The binder covers a mixed surface on Immunity protein 22: an exposed strand edge, a hydrophobic helix near the C-terminus, a cluster of aromatic side chains and an acidic loop. It is a 66-residue minibinder that meets this surface with two helices, a short strand and a tail. All structures and binding effects described here are computed, not measured.

Target sequence: MKEQYAVWCSTSMDYTSILNNFVNTDKGCKFERDFKLENSFIDYDHTIVIWYGKEQGELGEVSREENPILEPNFDFIIQPVSIKLKENKIDKISYLFAIPDFEYDLDIKKNDLFFFVGNIECERENSSWLDEILNGM

Starting binder: MTEEEAQEIVMEMMKDLVRIYKALLADEGLTKEERGRIFFGYKQWFVHDANNILGGKPIYVGFKPN

Computed backbone of the complex, before any changes:
């Protein structure tokens, strides 16, 4: 099954500022206003969100790592994003946000915290273990 | 704290996140947009806190539609 994600990343370690971009108002949230998405449907339930920040304010490399809690088959988004970041000479980030079933075609590629990485077409073969918990509840 | 203890804590936090989502799904007073924005707030907080508990290992949350 082919799926399309629109992906943004950040290198800010200011988590409060990142969260504040998504505080909703009558005019949408700051993320939506800055990227001209106020009239678009964003499926926030099913967004992919990853925090790569480390203690001491360090950024993290976007790579596959084995972790017994992380879904073992998330390469479908991590690998394509890693490739695009390397093409733009970005080694490390703090935050990744991906909107499912969404294509971003506007020319606004960044705001003060986020930069648009690209539209990623990929094939998702497995659910996350969090999805498995949800389905089994 | 051991790595095993940290993983157990994060697993319990993930179960709580799922319980929150099910409660939001059952709330007939919420629109899909309202539920999505509320849950996104919990999801964001979870990935940050879980990352800290796990010693800076990345963690992600994505729900597959039913």
């Amino acid at each position: 099954m082919k799926e399309q994600y629109a992906v943004w990343c950040s290198t800010s370690m200011d988590y409060t500022s990142i969260l504040n971009n998504f505080v909703n108002t009558d005019k949408g949230c700051k993320f939506e206003r800055d990227f001209k998405l106020e009239n678009s449907f964003i499926d926030y339930d099913h967004t992919i969100v990853i925090w790569y920040g480390k203690e001491q304010g360090e950024l993290g490399e976007v790579s596959r790592e084995e972790n017994p809690i992380l879904e073992p088959n998330f390469d479908f988004i991590i690998q394509p994003v890693s490739i695009k970041l390397k093409e733009n000479k970005i080694d490390k980030i703090s935050y990744l946000f991906a909107i499912p079933d969404f294509e971003y075609d506007l020319d606004i590629k960044k705001n003060d915290l986020f930069f648009f990485v690209g539209n990623i077409e990929c094939e998702r073969e497995n659910s996350s273990w969090l999805d498995e918990i949800l389905n089994g509840m | 704290m051991t790595e095993e203890e940290a993983q157990e804590i994060v697993m319990e936090m993930m179960k709580d996140l799922v319980r929150i989502y099910k409660a939001l799904l059952a709330d007939e007073g919420l629109t899909k947009e309202e539920r999505g924005r509320i849950f996104f707030g919990y999801k964001q907080w979870f990935v940050h806190d879980a990352n800290n508990i796990l010693g800076g290992k990345p963690i992600y949350v994505g729900f597959k539609p039913n």

Each mutant is made from, and compared with, the best design so far, called the reference. Changes are always in the binder.

## Mutant 1: K32M and F63S

Binder K32, in helix 2, rests on target F41, and F63, in the tail, on target L130 and L134. Bearing both substitutions, the binder is predicted to bind less strongly. M32 still reaches target F41, but S63 has no stable partner. Lost hydrophobic cover is the likely cost, though neither change is tested alone.

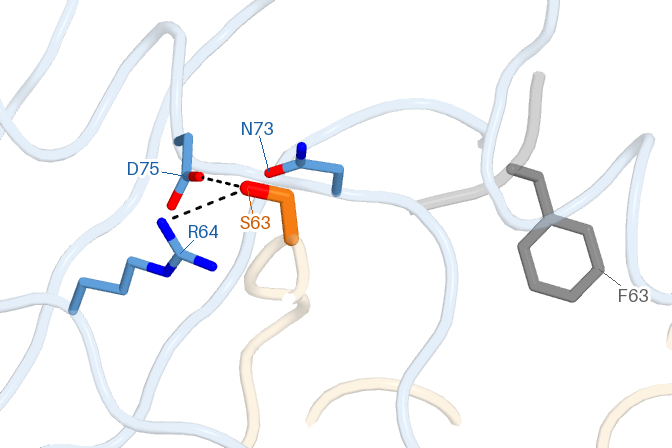
F63S near target R64, N73 and D75, with the old binder overlaid on the new pose, the old side chain gray, the new one orange and target residues blue. Dashes in these pictures mark polar contacts in a single prediction; some don't hold up in repeat predictions, and the text doesn't count them.

## Mutant 2: V10I

Binder V10, in helix 1, touches target I69. When V10I is introduced into the reference, predicted binding declines. Isoleucine makes no lasting contact despite its extra carbon, so it may fit this spot less well.

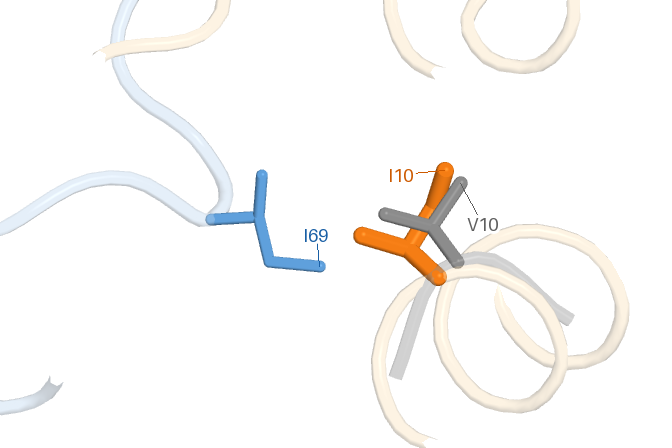
V10I beside target I69.

## Mutant 3: V18A and F63I

Binder V18, in helix 1, lies against target I133, L134 and M137, and F63 against target L130 and L134. Computed affinity after V18A and F63I stands above that of the reference, and both are carried forward. A18 keeps the same partners, while I63 adds target H46. Smaller side chains may seat better against the target helix, but the credit cannot be divided.

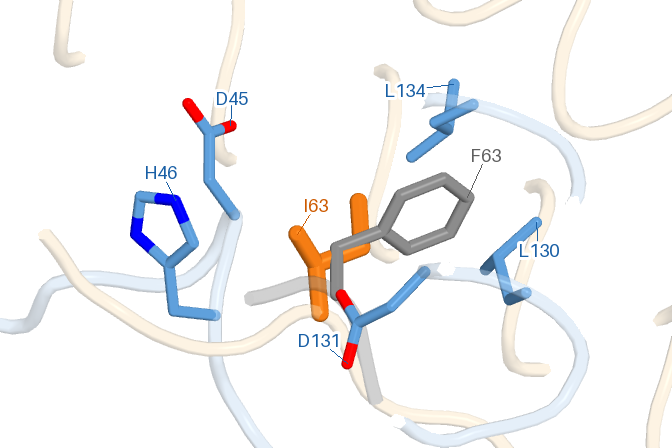
F63I among target H46, L130 and L134.

## Mutant 4: K64Y

Binder K64, in the tail, lies along target R124 and hydrogen-bonds through its backbone to target D131. In the predictions, K64Y looks like a step backward. Tyrosine keeps both interactions and adds target F76, S127 and S128, but binder P65 leaves target P100. The ring may gain its contacts by displacing the end of the tail.

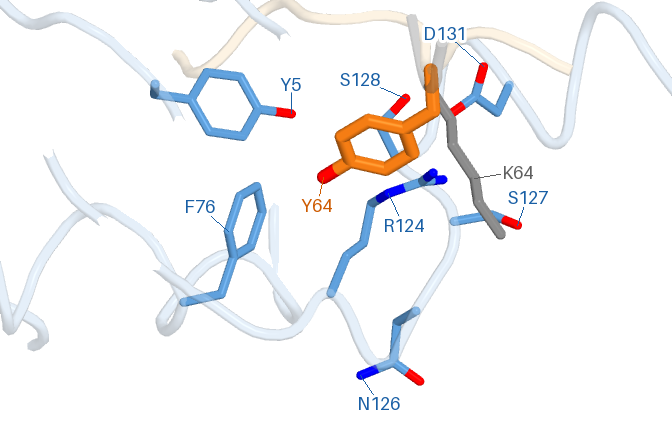
K64Y with target F76, R124, S127, S128 and D131.

## Mutant 5: R35E and P65V

Binder R35, in helix 2, forms a salt bridge with target D45, and P65, in the tail, touches target H46 and P100. For this variant, we'd expect weaker binding than the reference's. E35 sets a negative charge beside target D45, and V65 keeps only target H46. Repulsion is a plausible cause, although the tail change may contribute.

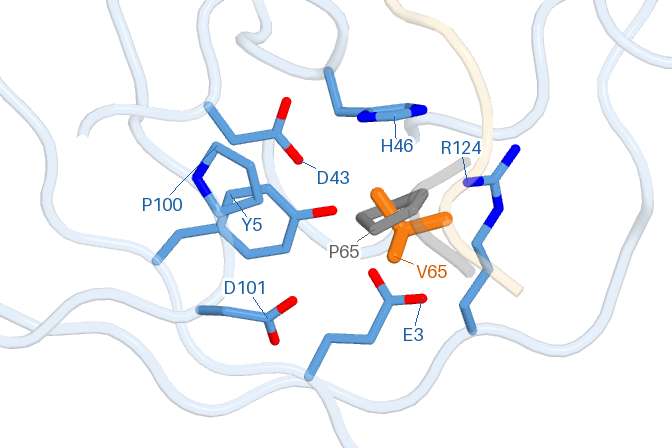
P65V near target H46 and P100.

## Mutant 6: G36F and V61Y

Binder G36, in helix 2, makes a backbone hydrogen bond to target D45, while V61, in the strand, touches target V49 and pairs with its backbone. Bearing G36F and V61Y, the binder is predicted to bind far less strongly. No reliable bound arrangement emerges. Both sites involve close backbone approach, so either ring could be too bulky.

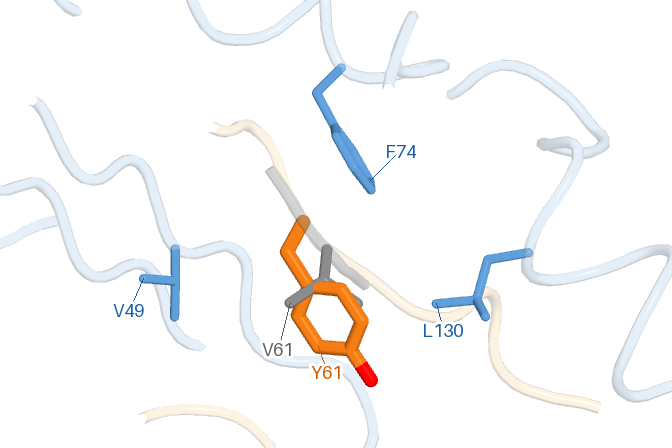
V61Y with target V49, F74 and L130.

## Mutant 7: V47I

Binder V47, in helix 2, sits on target V49 and W51. When V47I is introduced, modelled binding declines sharply. Isoleucine keeps both partners, so the contacts do not explain the drop. There may be too little room for another carbon.

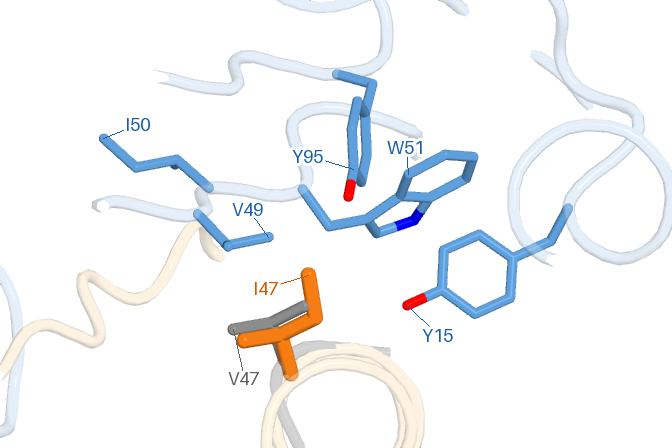
V47I against target V49, I50 and W51.

## Mutant 8: Q44W

Binder Q44, in helix 2, touches target L19 and Y95, hydrogen-bonding to the latter and, through its backbone, to target Y15. Predicted affinity after Q44W stands below that of the reference. Tryptophan spreads over target Y15, I18, L19 and Y95, but both hydrogen bonds disappear. The added packing apparently fails to repay them.

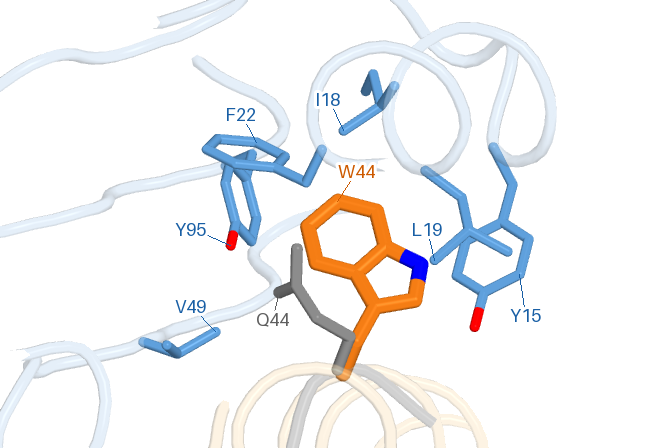
Q44W among target Y15, I18, L19 and Y95.

## Mutant 9: I59V

Binder I59, in the strand, only grazes target V49, I50 and W51. The I59V mutant looks like an improvement in predicted binding and becomes the reference. Valine's contacts are just as faint and offer no explanation. It keeps the β-branching that suits a strand, and its smaller size may ease local packing.

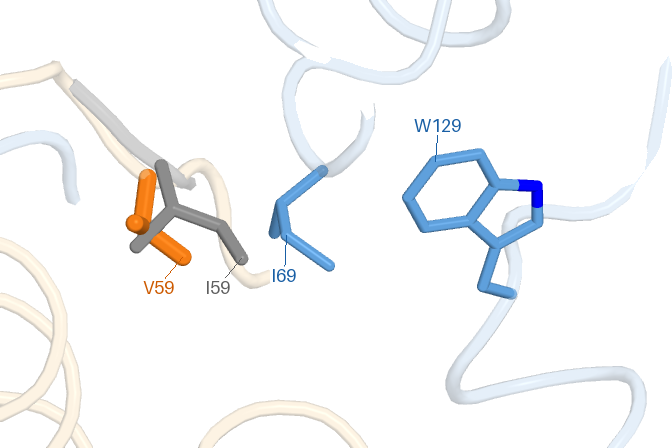
I59V with target I69 and W129.

## Mutant 10: K64G

Binder K64 still lies against target R124, its backbone bonded to target D131. For K64G, we'd expect binding to be weaker than the reference's. Glycine keeps that bond and adds one to target H46, but gives up target R124, while binder P65 loses target H46 and P100. As with tyrosine, the tail's end seems less well seated without lysine.

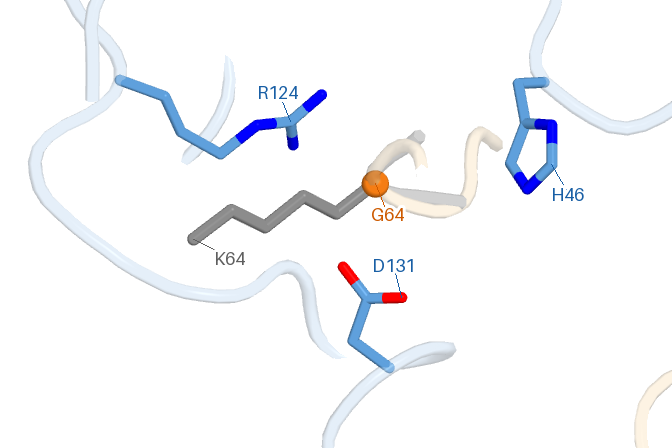
K64G with target H46, R124 and D131.

## Mutant 11: I63V

Binder I63 nestles among target H46, L130 and L134. Bearing I63V, the binder is predicted to bind much less strongly. Valine has the same partners, although neighbouring binder K64 trades target R124 for N126. The shorter side chain probably underfills the site, but the contacts alone do not account for so large a loss.

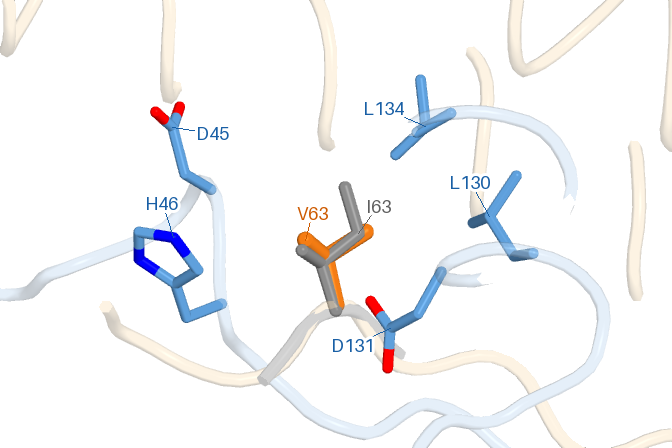
I63V among target H46, L130 and L134.

## Mutant 12: A18K

Binder A18 faces target I133, L134 and M137. When A18K enters the reference, computed binding falls steeply. Lysine forms a salt bridge with target E71 and touches target W129 and I133, but binder M14 and K15 lose contacts with that helix. A long, charged side chain likely disrupts the close hydrophobic fit.

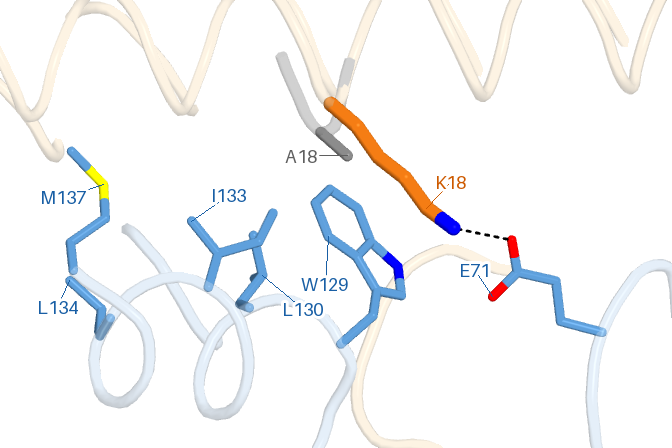
A18K with target E71, W129, I133, L134 and M137.

## Mutant 13: A18E

The same alanine, facing target I133, L134 and M137, now becomes glutamate. Modelled affinity after A18E stands far below that of the reference. E18 retains only target I133, and binder M14, K15 and R19 lose contacts with the target helix. Since both charges fare badly, the site appears to prefer something small and nonpolar.

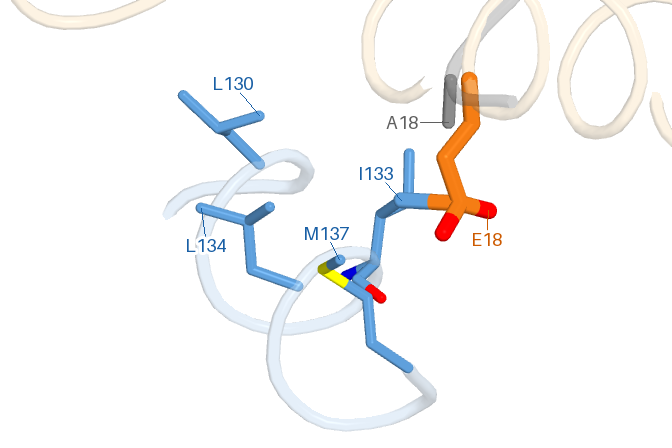
A18E facing target L130, I133, L134 and M137.

## Mutant 14: M11R and G55N

Binder M11, in helix 1, contacts target I69 and W129, while G55, in a loop, just brushes target E55. By prediction, this mutant looks like a large step backward. R11 loses target W129, and N55 remains peripheral. Losing methionine's packing on the indole may matter, as may losing glycine's backbone freedom; the two cannot be separated here.

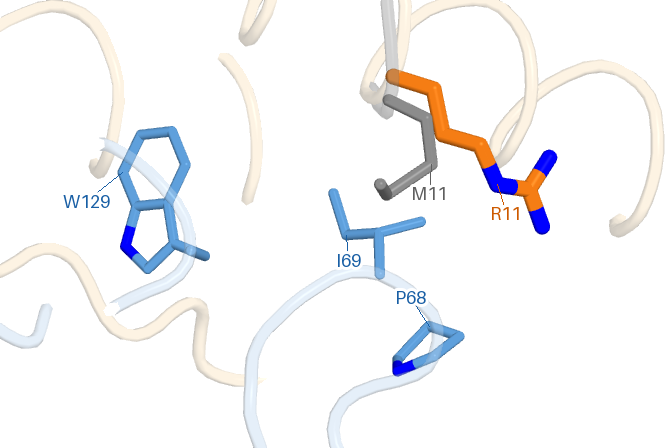
M11R near target P68, I69 and W129.

## Mutant 15: F39D

Binder F39, in helix 2, leans on target D45. For F39D, we'd expect far weaker binding than the reference's. The complex cannot be modelled with confidence, leaving no contacts to interpret. A carboxylate here would probably repel target D45, and removing the ring might also loosen the binder's fold.

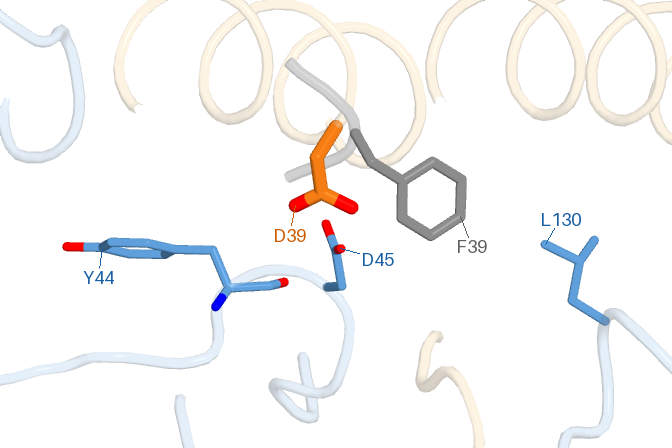
F39D with target Y44, D45 and L130.

## Mutant 16: V47I with V59 present

Binder V47 still sits on target V49 and W51, in a reference that now carries I59V. Bearing V47I, this binder is predicted to bind far less strongly. Isoleucine keeps both partners and also reaches target I50. The repeated result suggests a tight size limit, though the contacts do not demonstrate one.

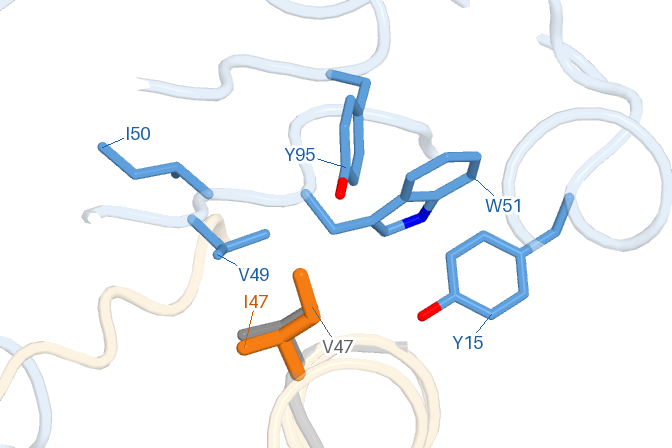
V47I with target Y15, V49, I50, W51 and Y95.

## Mutant 17: K22E

Binder K22, in helix 1, lies across target L134 and M137. When K22E is introduced, predicted binding declines. Glutamate keeps only target L134. Its shorter reach may be responsible, and its charge may be unwelcome near the target's C-terminus.

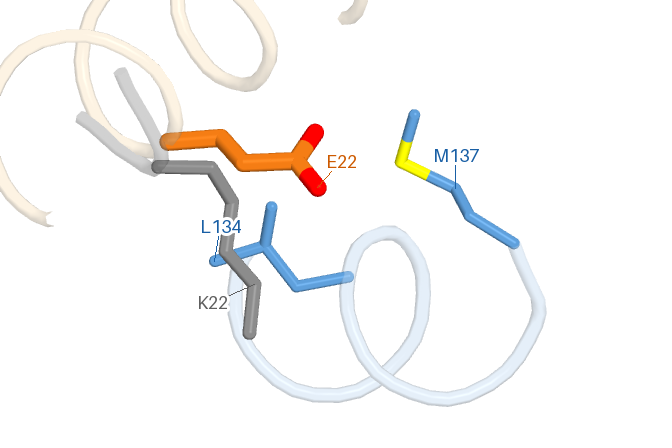
K22E beside target L134 and M137.

## Mutant 18: I63L

Binder I63, against target H46, L130 and L134, becomes its isomer leucine. Computed affinity after I63L stands about level with that of the reference, which keeps isoleucine. Leucine holds the same partners and adds target D131. Set beside the valine result, this suggests that volume matters more here than branching.

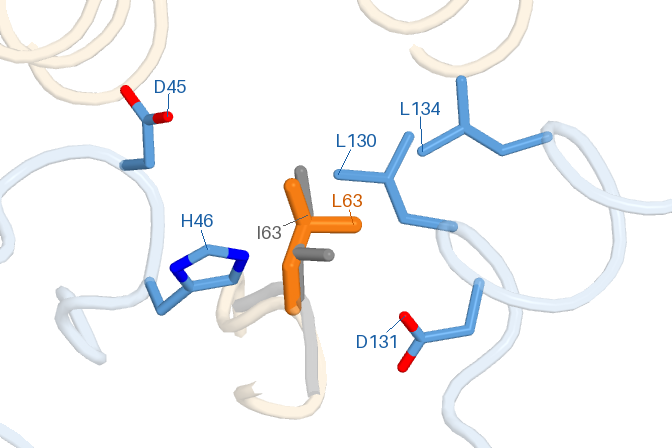
I63L among target H46, L130, D131 and L134.

## Mutant 19: Y60A

Binder Y60, in the strand, rests on target I50, F74 and I78. The Y60A mutant looks like an improvement in modelled binding and is kept. Alanine still touches target I50 and F74, and binder V59 gains a hydrogen bond from its backbone to that of target W51. Removing the ring plausibly lets the strands pair more fully.

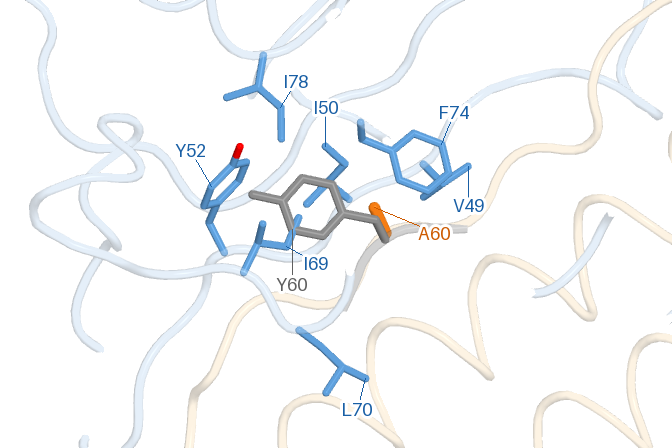
Y60A with target I50, F74 and I78.

## What this target wants

The best design carries V18A, I59V, Y60A and F63I, and is predicted to bind far better than the start, with a confidently modelled interface.

Final binder: MTEEEAQEIVMEMMKDLARIYKALLADEGLTKEERGRIFFGYKQWFVHDANNILGGKPVAVGIKPN

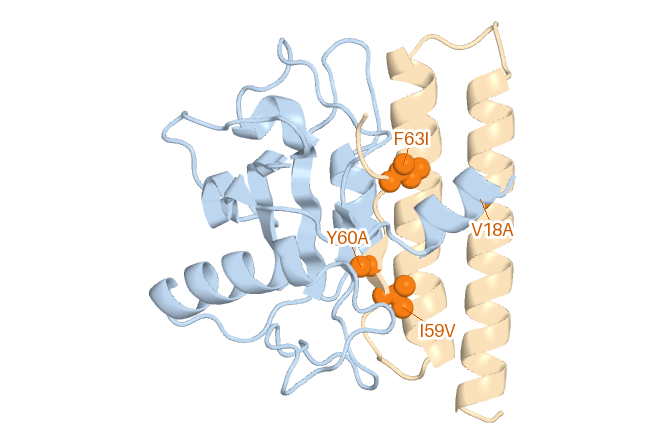
The final complex, with the target pale blue, the binder pale orange and side chains that differ from the start as orange spheres.

The predictions favor a close fit over added bulk. Along the strand, they prefer compact binder residues V59, A60 and V61, where the backbone pairs with target V49 and W51. Against the target's C-terminal helix, they favor a small nonpolar residue at binder position 18 and isoleucine or leucine at 63, supported by binder M11, M14 and K22. Binder K64 and P65 appear to hold the tail in place.

Around target D45, the favored design keeps binder Y21, R35, G36, F39 and K43. Elsewhere in helix 2, it keeps hydrogen-bonding Q44 and valine at 47. Binder R37 bridges to target E32 and binder F40 sits in the aromatic cluster, though neither is varied here.

The predictions argue against acidic residues near target D45 or at binder position 22, either charge at 18, isoleucine at 10 or 47, tryptophan at 44, a smaller side chain at 63, and aromatic rings at 36 and 61 together.